Side-chain swaps in a minibinder for the galactitol-specific phosphotransferase enzyme IIB component

The target is the bacterial galactitol-specific phosphotransferase enzyme IIB component.

Target sequence: MKTYKILVSCGSGIATSTVIANRVKKLCEDNEIDVSIKQVKIVEVEKLAPDYDLIVSSTRVPNTVKTPSIFAISYLTGVNQEATDKEVVSKLKHIVEK

Starting binder, 86 residues: PFEEILEEIKKTKDLEEKKKLFDKLLDELKDYDFDDEKIQNIISLITEEFKATLDSIDEYSEENQIEMIDDYVDVLQELLKKIKKR

Predicted complex (target, then binder):
Amino acid sequence: MKTYKILVSCGSGIATSTVIANRVKKLCEDNEIDVSIKQVKIVEVEKLAPDYDLIVSSTRVPNTVKTPSIFAISYLTGVNQEATDKEVVSKLKHIVEK
Amino acid sequence: PFEEILEEIKKTKDLEEKKKLFDKLLDELKDYDFDDEKIQNIISLITEEFKATLDSIDEYSEENQIEMIDDYVDVLQELLKKIKKR
């Protein structure tokens, strides 16, 4: 089985991106998807994105980024987390299907 | 108390003015007493995150910066609506 590469980004740093990364990791485990997660700041996303299968970020990534991305601020606010979970799972399953 | 400034930020099209208003909003949110430790922690976390993002995105196109701020305004409107509902 292929290990999928996920880029998790935040504006401020490791603590906020760790919250997002932990949630994404659990979703992948529950769906039996093998992933490798890298946590970066938003400014690094443009350069790194071509090497990744999915981006999960606390901010909208620039429109120059072609890699699929998810605006996952709900994991920090605690509001509508389930909708973000569905979006993450949906995008991952689409990537896996290919 | 924040609804009017959030709408003003959303209507503001000049990027420099929009950033100034949003930065002021973040400072006011950080200082506001929501009288709930859990809410206070969430507000502190997201205001710190938004401020750090604004400080780091100057290299992005003006259009991208406007979209990012509007996304954050939408997030704050939703969050504050949920807090008020309590």

All structures and binding outcomes here are computed predictions, not measurements.

Round 1 makes L79Y in the starting design, which is the parent until a variant betters it. Binder L79, on helix 4, only grazes target T77 and V79. The L79Y variant is predicted to bring no real gain or loss. The tyrosine rests against target V79, but this extra contact apparently adds little, and the swap is not kept.

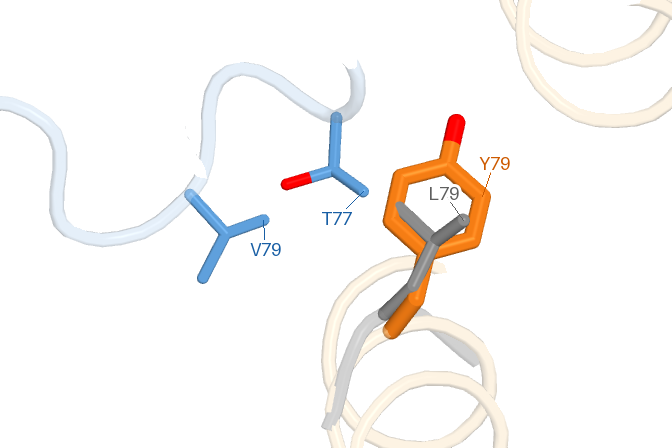
L79Y beside target T77 and V79, with the old side chain gray, the new one orange and target residues blue. Each close-up shows one of several predicted models, with close polar atoms joined by dashes; some don't hold up in repeat predictions, and the text doesn't count them.

Round 2 is E49D+D71S. Binder E49, on helix 3, hydrogen-bonds to the backbone of target G11 and S12 and to the side chains of S12, T16 and S58, while touching C10 and L76. Binder D71, on helix 4, forms a salt bridge with target R60 and touches F71. In the model, E49D+D71S probably makes no difference to binding, so the parent stays. D49 retains the hydrogen bonds, and S71 touches target R60 and F71, suggesting that the salt bridge is dispensable here.

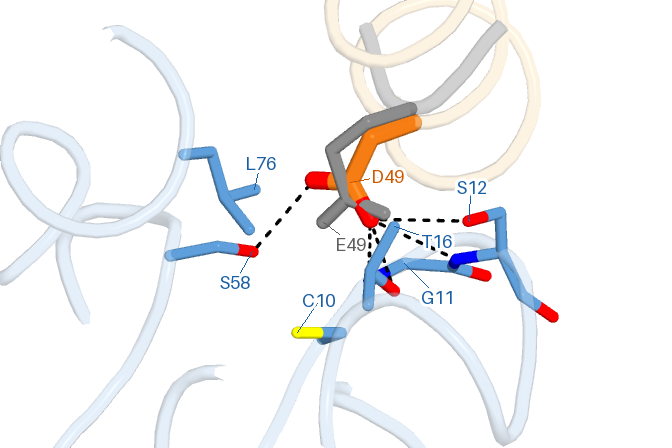
E49D among target C10, G11, S12, T16, S58 and L76.

Round 3 tries S56Q on helix 3, where the serine scarcely reaches target I42 and V43. Predicted binding with S56Q stays about where it was, and the parent is retained. Glutamine lies against both residues and hydrogen-bonds to the backbone of target G11, while binder M68 shifts from target R60 to P62. The added contacts bring no evident benefit.

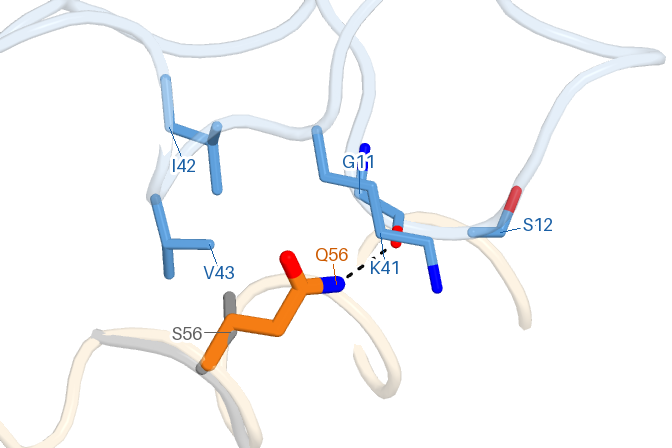
S56Q near target G11, S12, K41, I42 and V43.

Round 4 combines E49D+A52G+T53I on helix 3. Alongside E49 and its hydrogen bonds, binder A52 touches target S12, and binder T53 touches target T59. Expected affinity after these swaps is essentially unchanged, and none is kept. Isoleucine reaches target G11, I42 and T59, but D49 and G52 both lose target S12. Gains and losses may cancel.

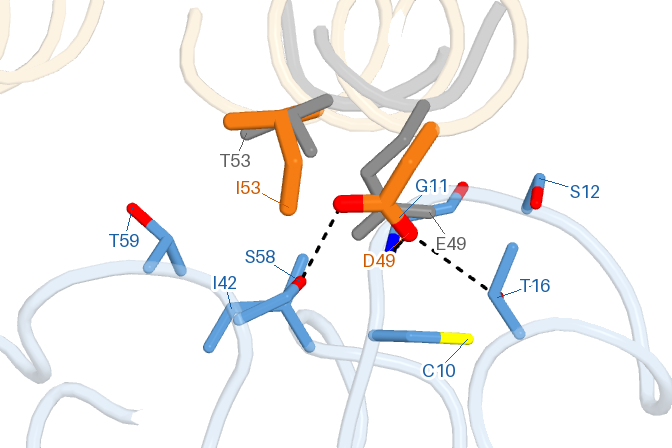
E49D+T53I with target G11, S12, T16, I42, S58 and T59.

Round 5 isolates E49D, shortening the acid held by target G11, S12, T16 and S58. Under E49D, computed affinity hardly moves, and the parent stands. Aspartate keeps the hydrogen bonds while giving up the packing against target C10, S58 and L76, which suggests that the carboxylate matters more than the length of its stem.

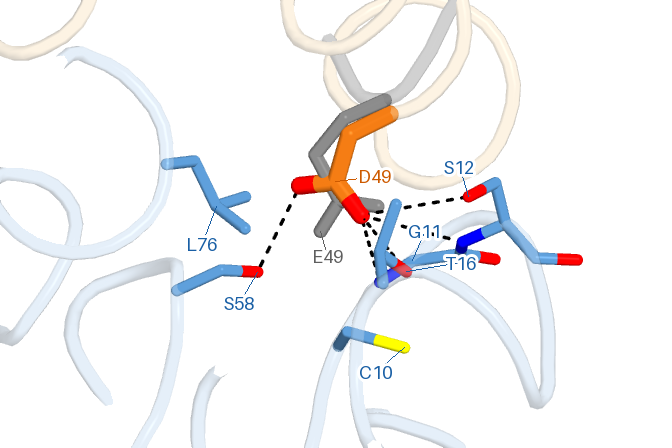
E49D alone, with target C10, G11, S12, T16, S58 and L76.

Round 6 is E49S+Y60K+N64L. Besides the hydrogen-bonding E49, it replaces binder Y60, a loop residue that bonds to the backbone of target I42 and touches I42 and P62, and binder N64, which meets target P62 from helix 4. Modelled with the target, this variant seems a far weaker binder and is dropped. It cannot be placed reliably, so its contacts are unknown. Losing the carboxylate is a plausible cause, though the other swaps may share the blame.

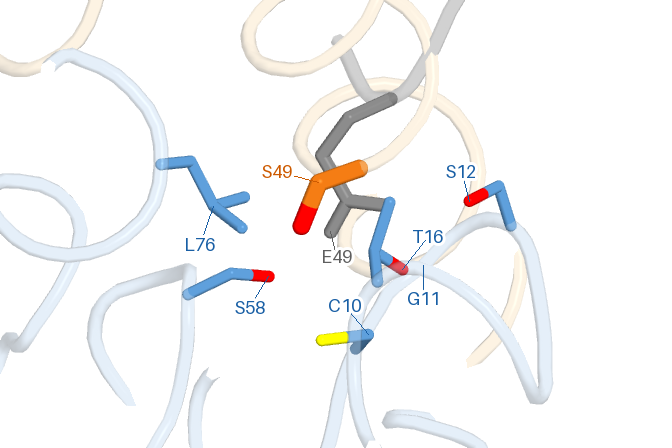
E49S laid onto the parent's pose, near target G11, S12, T16 and S58.

Round 7 takes T53I alone, replacing the threonine that rests on target T59. The T53I variant shows no clear predicted gain or loss and is set aside. The larger, nonpolar side chain also reaches target G11 and I42, but that packing appears insufficient by itself.

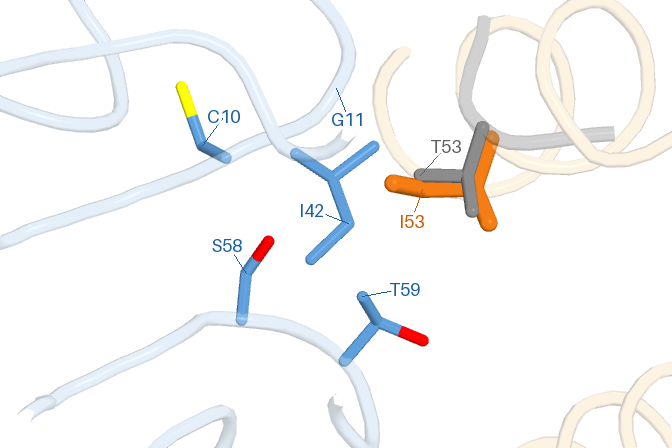
T53I among target C10, G11, I42, S58 and T59.

Round 8 makes I42Y+Y72M+E78T. The binder's own I42, on helix 3, touches target T77. On helix 4, Y72 hydrogen-bonds to target T59 and lies against T59 and F71, while binder E78 touches target V79. By prediction, the combination probably impairs binding, and it is dropped. No dependable bound structure emerges. Methionine lacks the ring and hydroxyl of Y72, and tyrosine may be too bulky at binder position 42, but neither explanation is tested separately.

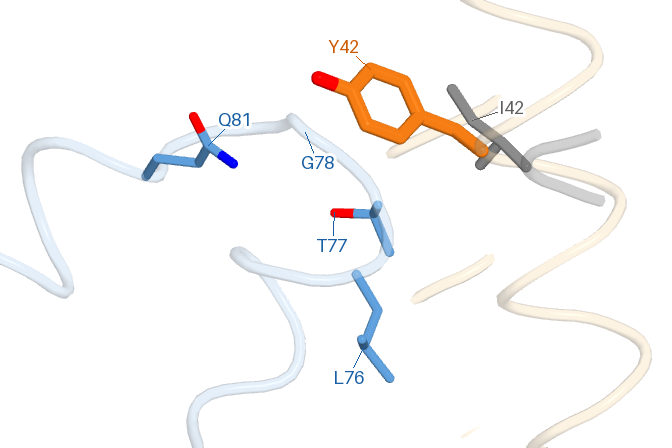
Binder I42Y beside target L76, T77, G78 and Q81.

Round 9 pairs F50Y+K82R. Binder F50, on helix 3, sits against target I73, and binder K82, on helix 4, against target V79. With this pair, modelled binding more or less stays put, as does the parent. Y50 has no lasting target contact, while R82 still meets target V79. Binder T53 and N64 gain hydrogen bonds as E49 and Y60 lose some, perhaps an even trade.

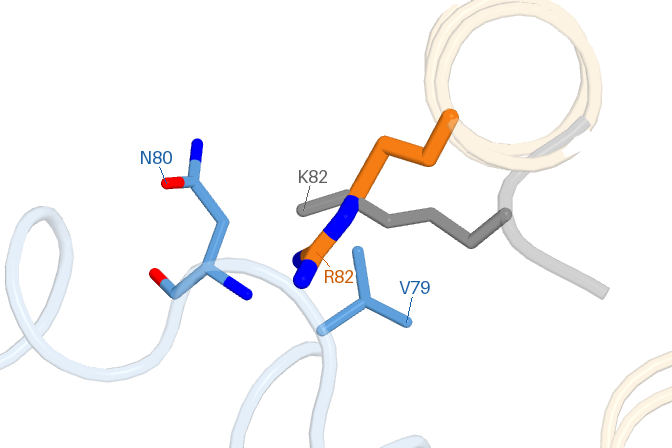
K82R next to target V79 and N80.

Round 10 tries E49F+E78S, replacing the glutamate bonded to the target's G11–S12 loop and the one touching target V79. Predicted affinity after E49F+E78S is greatly reduced, and the variant is discarded. Its position on the target is uncertain. A phenyl ring cannot replace the hydrogen bonds of E49 and may crowd the site, although E78S could also contribute.

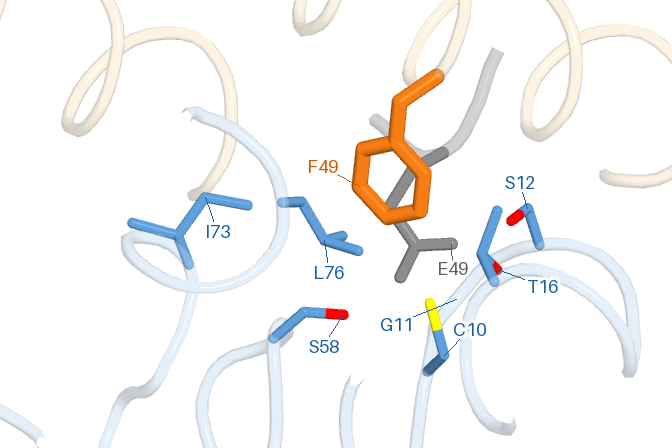
E49F with target C10, G11, S12, T16, S58, I73 and L76.

Round 11 is T53I+N64Y+E78L, at positions that touch target T59, P62 and V79, respectively. Under these swaps, computed affinity moves upward, and the variant becomes the parent. I53 contacts target G11 and T59. Y64 lies against target R60 and P62 and hydrogen-bonds to the R60 backbone, and L78 gives target V79 a nonpolar partner. Binder E67 takes over from M68 in packing against target R60. Since T53I alone was neutral, the gain probably needs one or both of the other swaps.

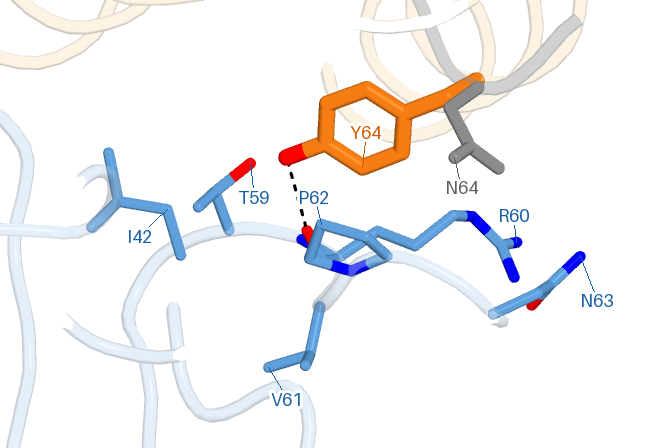
N64Y near target I42, T59, R60, V61, P62 and N63.

Round 12 makes D71N+L78I in the new parent, where D71 pairs with target R60 and touches F71, and binder L78 touches target V79. The modelled variant appears to bind far more weakly and is not kept. There is no trustworthy complex to inspect. Asparagine removes a charge, and beta-branched isoleucine suits a helix less well than leucine. Round 2 tolerated losing the same salt bridge, so charge alone is an incomplete explanation.

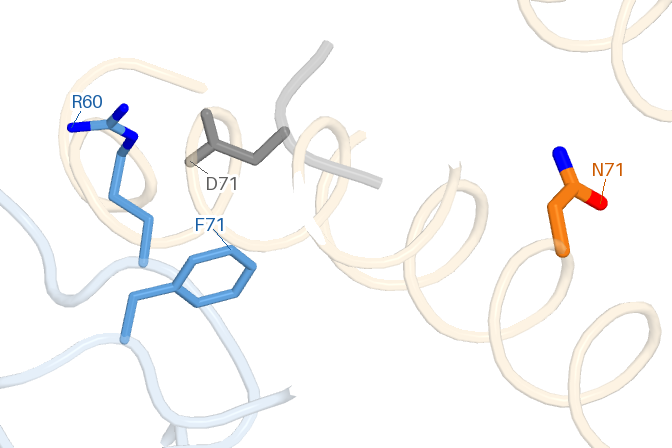
D71N laid onto the parent's pose, beside target R60 and F71.

Round 13 tries Y60F. In this parent, the loop tyrosine touches target P62 and lacks its earlier hydrogen bond. The Y60F variant is a keeper, predicted to bind the target better, and becomes the parent. Phenylalanine contacts target I42, V43 and P62. Removing the hydroxyl likely lets the ring settle into this hydrophobic patch without burying an unpaired polar group.

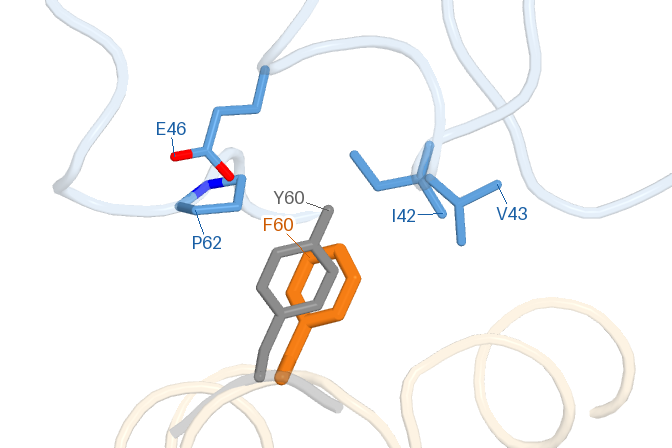
Y60F with target I42, V43, E46 and P62.

Round 14 pairs E49T+L78I. Binder E49 now hydrogen-bonds to target G11, S12 and S58 and touches L76, while binder L78 meets target V79. E49T+L78I probably impairs binding severely, according to the model, and is dropped. The bound arrangement is unresolved. Threonine is uncharged and may be too short to replace the acid, but L78I also featured in round 12 and could be harmful itself.

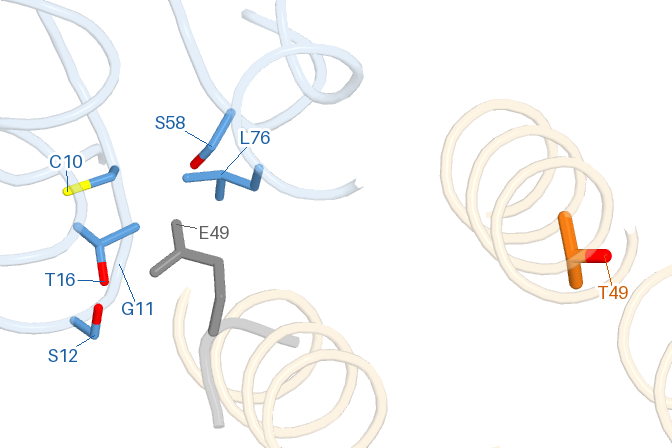
E49T laid onto the parent's pose, among target G11, S12, T16 and S58.

Round 15 combines E49P+S56R+K82I. Binder E49 holds the target's G11–S12 loop, binder S56 brushes target I42 and V43, and binder K82 touches target V79. With these swaps, predicted binding goes down sharply, and the parent stays. No reliable contacts can be read. Proline removes the carboxylate and may distort helix 3, while arginine may be repelled by nearby target K41, but the effects cannot be separated.

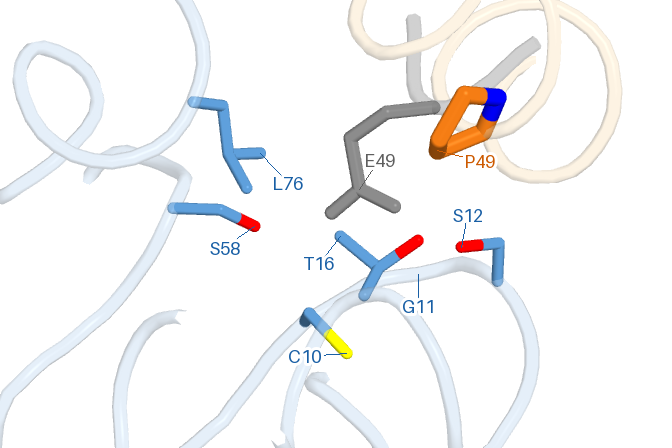
E49P laid onto the parent's pose, with target G11, S12, T16 and S58.

Round 16 makes E49L+Y64L+M68R. Along with E49 at that same loop, it replaces Y64, which engages target R60 and P62, and binder M68, which skims target T59 and R60 from helix 4. Expected affinity after the three swaps is much reduced, so none is carried forward. The model finds no convincing placement. The leucines cannot supply the lost side-chain hydrogen bonds, and arginine puts a positive charge near target R60; any of these could matter.

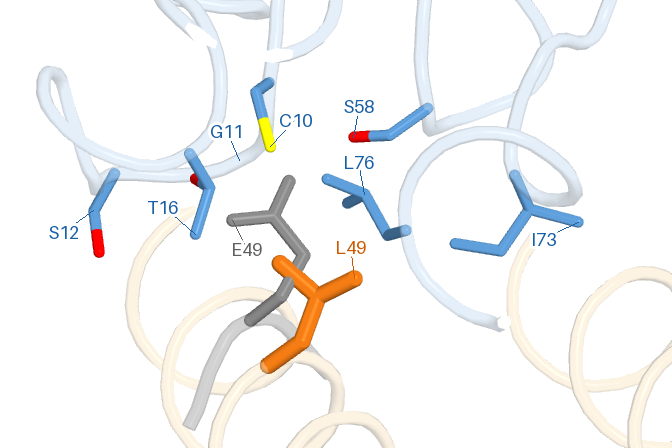
E49L among target C10, G11, S12, T16, S58, I73 and L76.

Round 17 tries I46V+S56E on helix 3. Binder I46 rests on target L76 and T77, and binder S56 just reaches target I42 and V43. Under I46V+S56E, computed affinity moves downward, and the pair is dropped. Valine keeps target T77 but loses L76, while glutamate forms a salt bridge with target K41. That bridge may fail to repay the lost hydrophobic packing, or the charge may itself sit poorly beside the nonpolar patch.

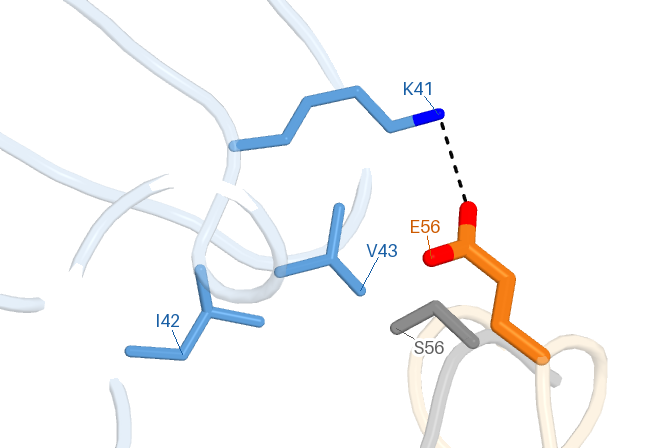
S56E beside target K41, I42 and V43.

Round 18 pairs P1S+S56Q. Binder P1, at the N terminus, has no persistent target contact, and binder S56 again only grazes target I42 and V43. Modelled in the complex, the variant seems a stronger binder and becomes the parent. S1 makes no lasting contact either, Q56 leans on target I42, and binder E49 regains contact with target C10. S56Q alone was neutral in round 3, so the gain may depend on the swaps adopted since then or on P1S; the contacts do not settle which.

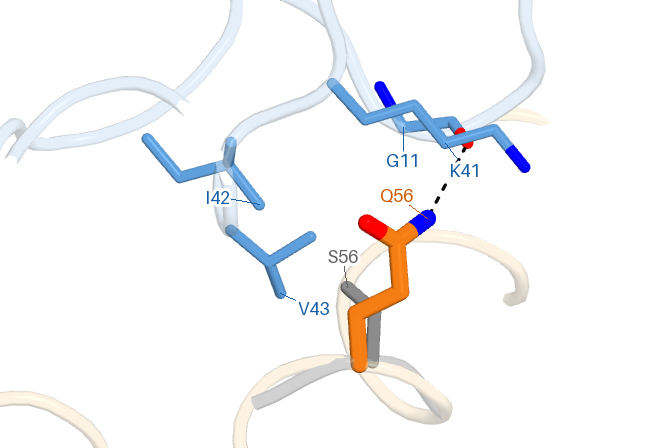
S56Q with target G11, K41, I42 and V43.

The best design overall carries P1S+T53I+S56Q+Y60F+N64Y+E78L. It is predicted to bind far better than the start, with a confidently modelled interface.

Final sequence: SFEEILEEIKKTKDLEEKKKLFDKLLDELKDYDFDDEKIQNIISLITEEFKAILDQIDEFSEEYQIEMIDDYVDVLQLLLKKIKKR

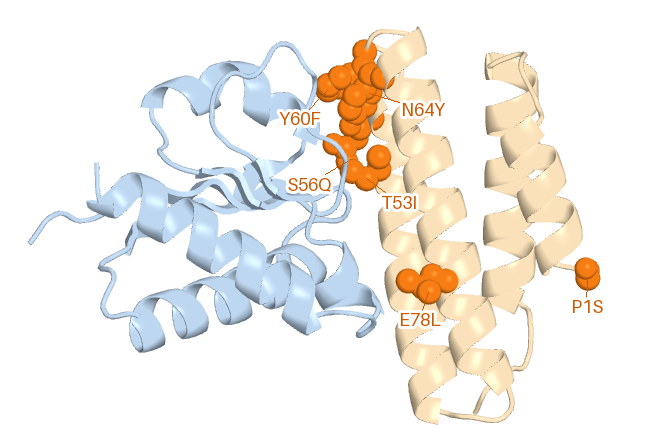
The final complex, with the target pale blue, the binder pale orange and side chains that differ from the start as orange spheres.

The predictions favor a carboxylate at binder position 49, facing the target's G11–S12 loop and the hydroxyls of its T16 and S58. Glutamate serves, and aspartate does about as well in the starting design. Every variant with serine, threonine, leucine, phenylalanine or proline there is predicted to bind far worse, although each carries other swaps too.

At the target's I42, V43 and P62 patch, the predictions favor phenylalanine over tyrosine at binder position 60, the only gain traced to a single swap. Nearby binder I53, Q56 and Y64 are supported only in combinations, as is L78 against target V79. In the best model, binder E67 and D71 form salt bridges with target R60, and binder Y72 hydrogen-bonds to target S58 and T59. Nonpolar binder I42, L45, I46, F50 and V75 cover the target's F71, I73, L76 and T77.

Beyond keeping the acid at 49, the predictions argue against I46V+S56E, I42Y+Y72M+E78T and either pairing that contains L78I. They also caution against judging a swap by its new contacts, since L79Y, S56Q and T53I each add some to the starting design without improving its predicted binding.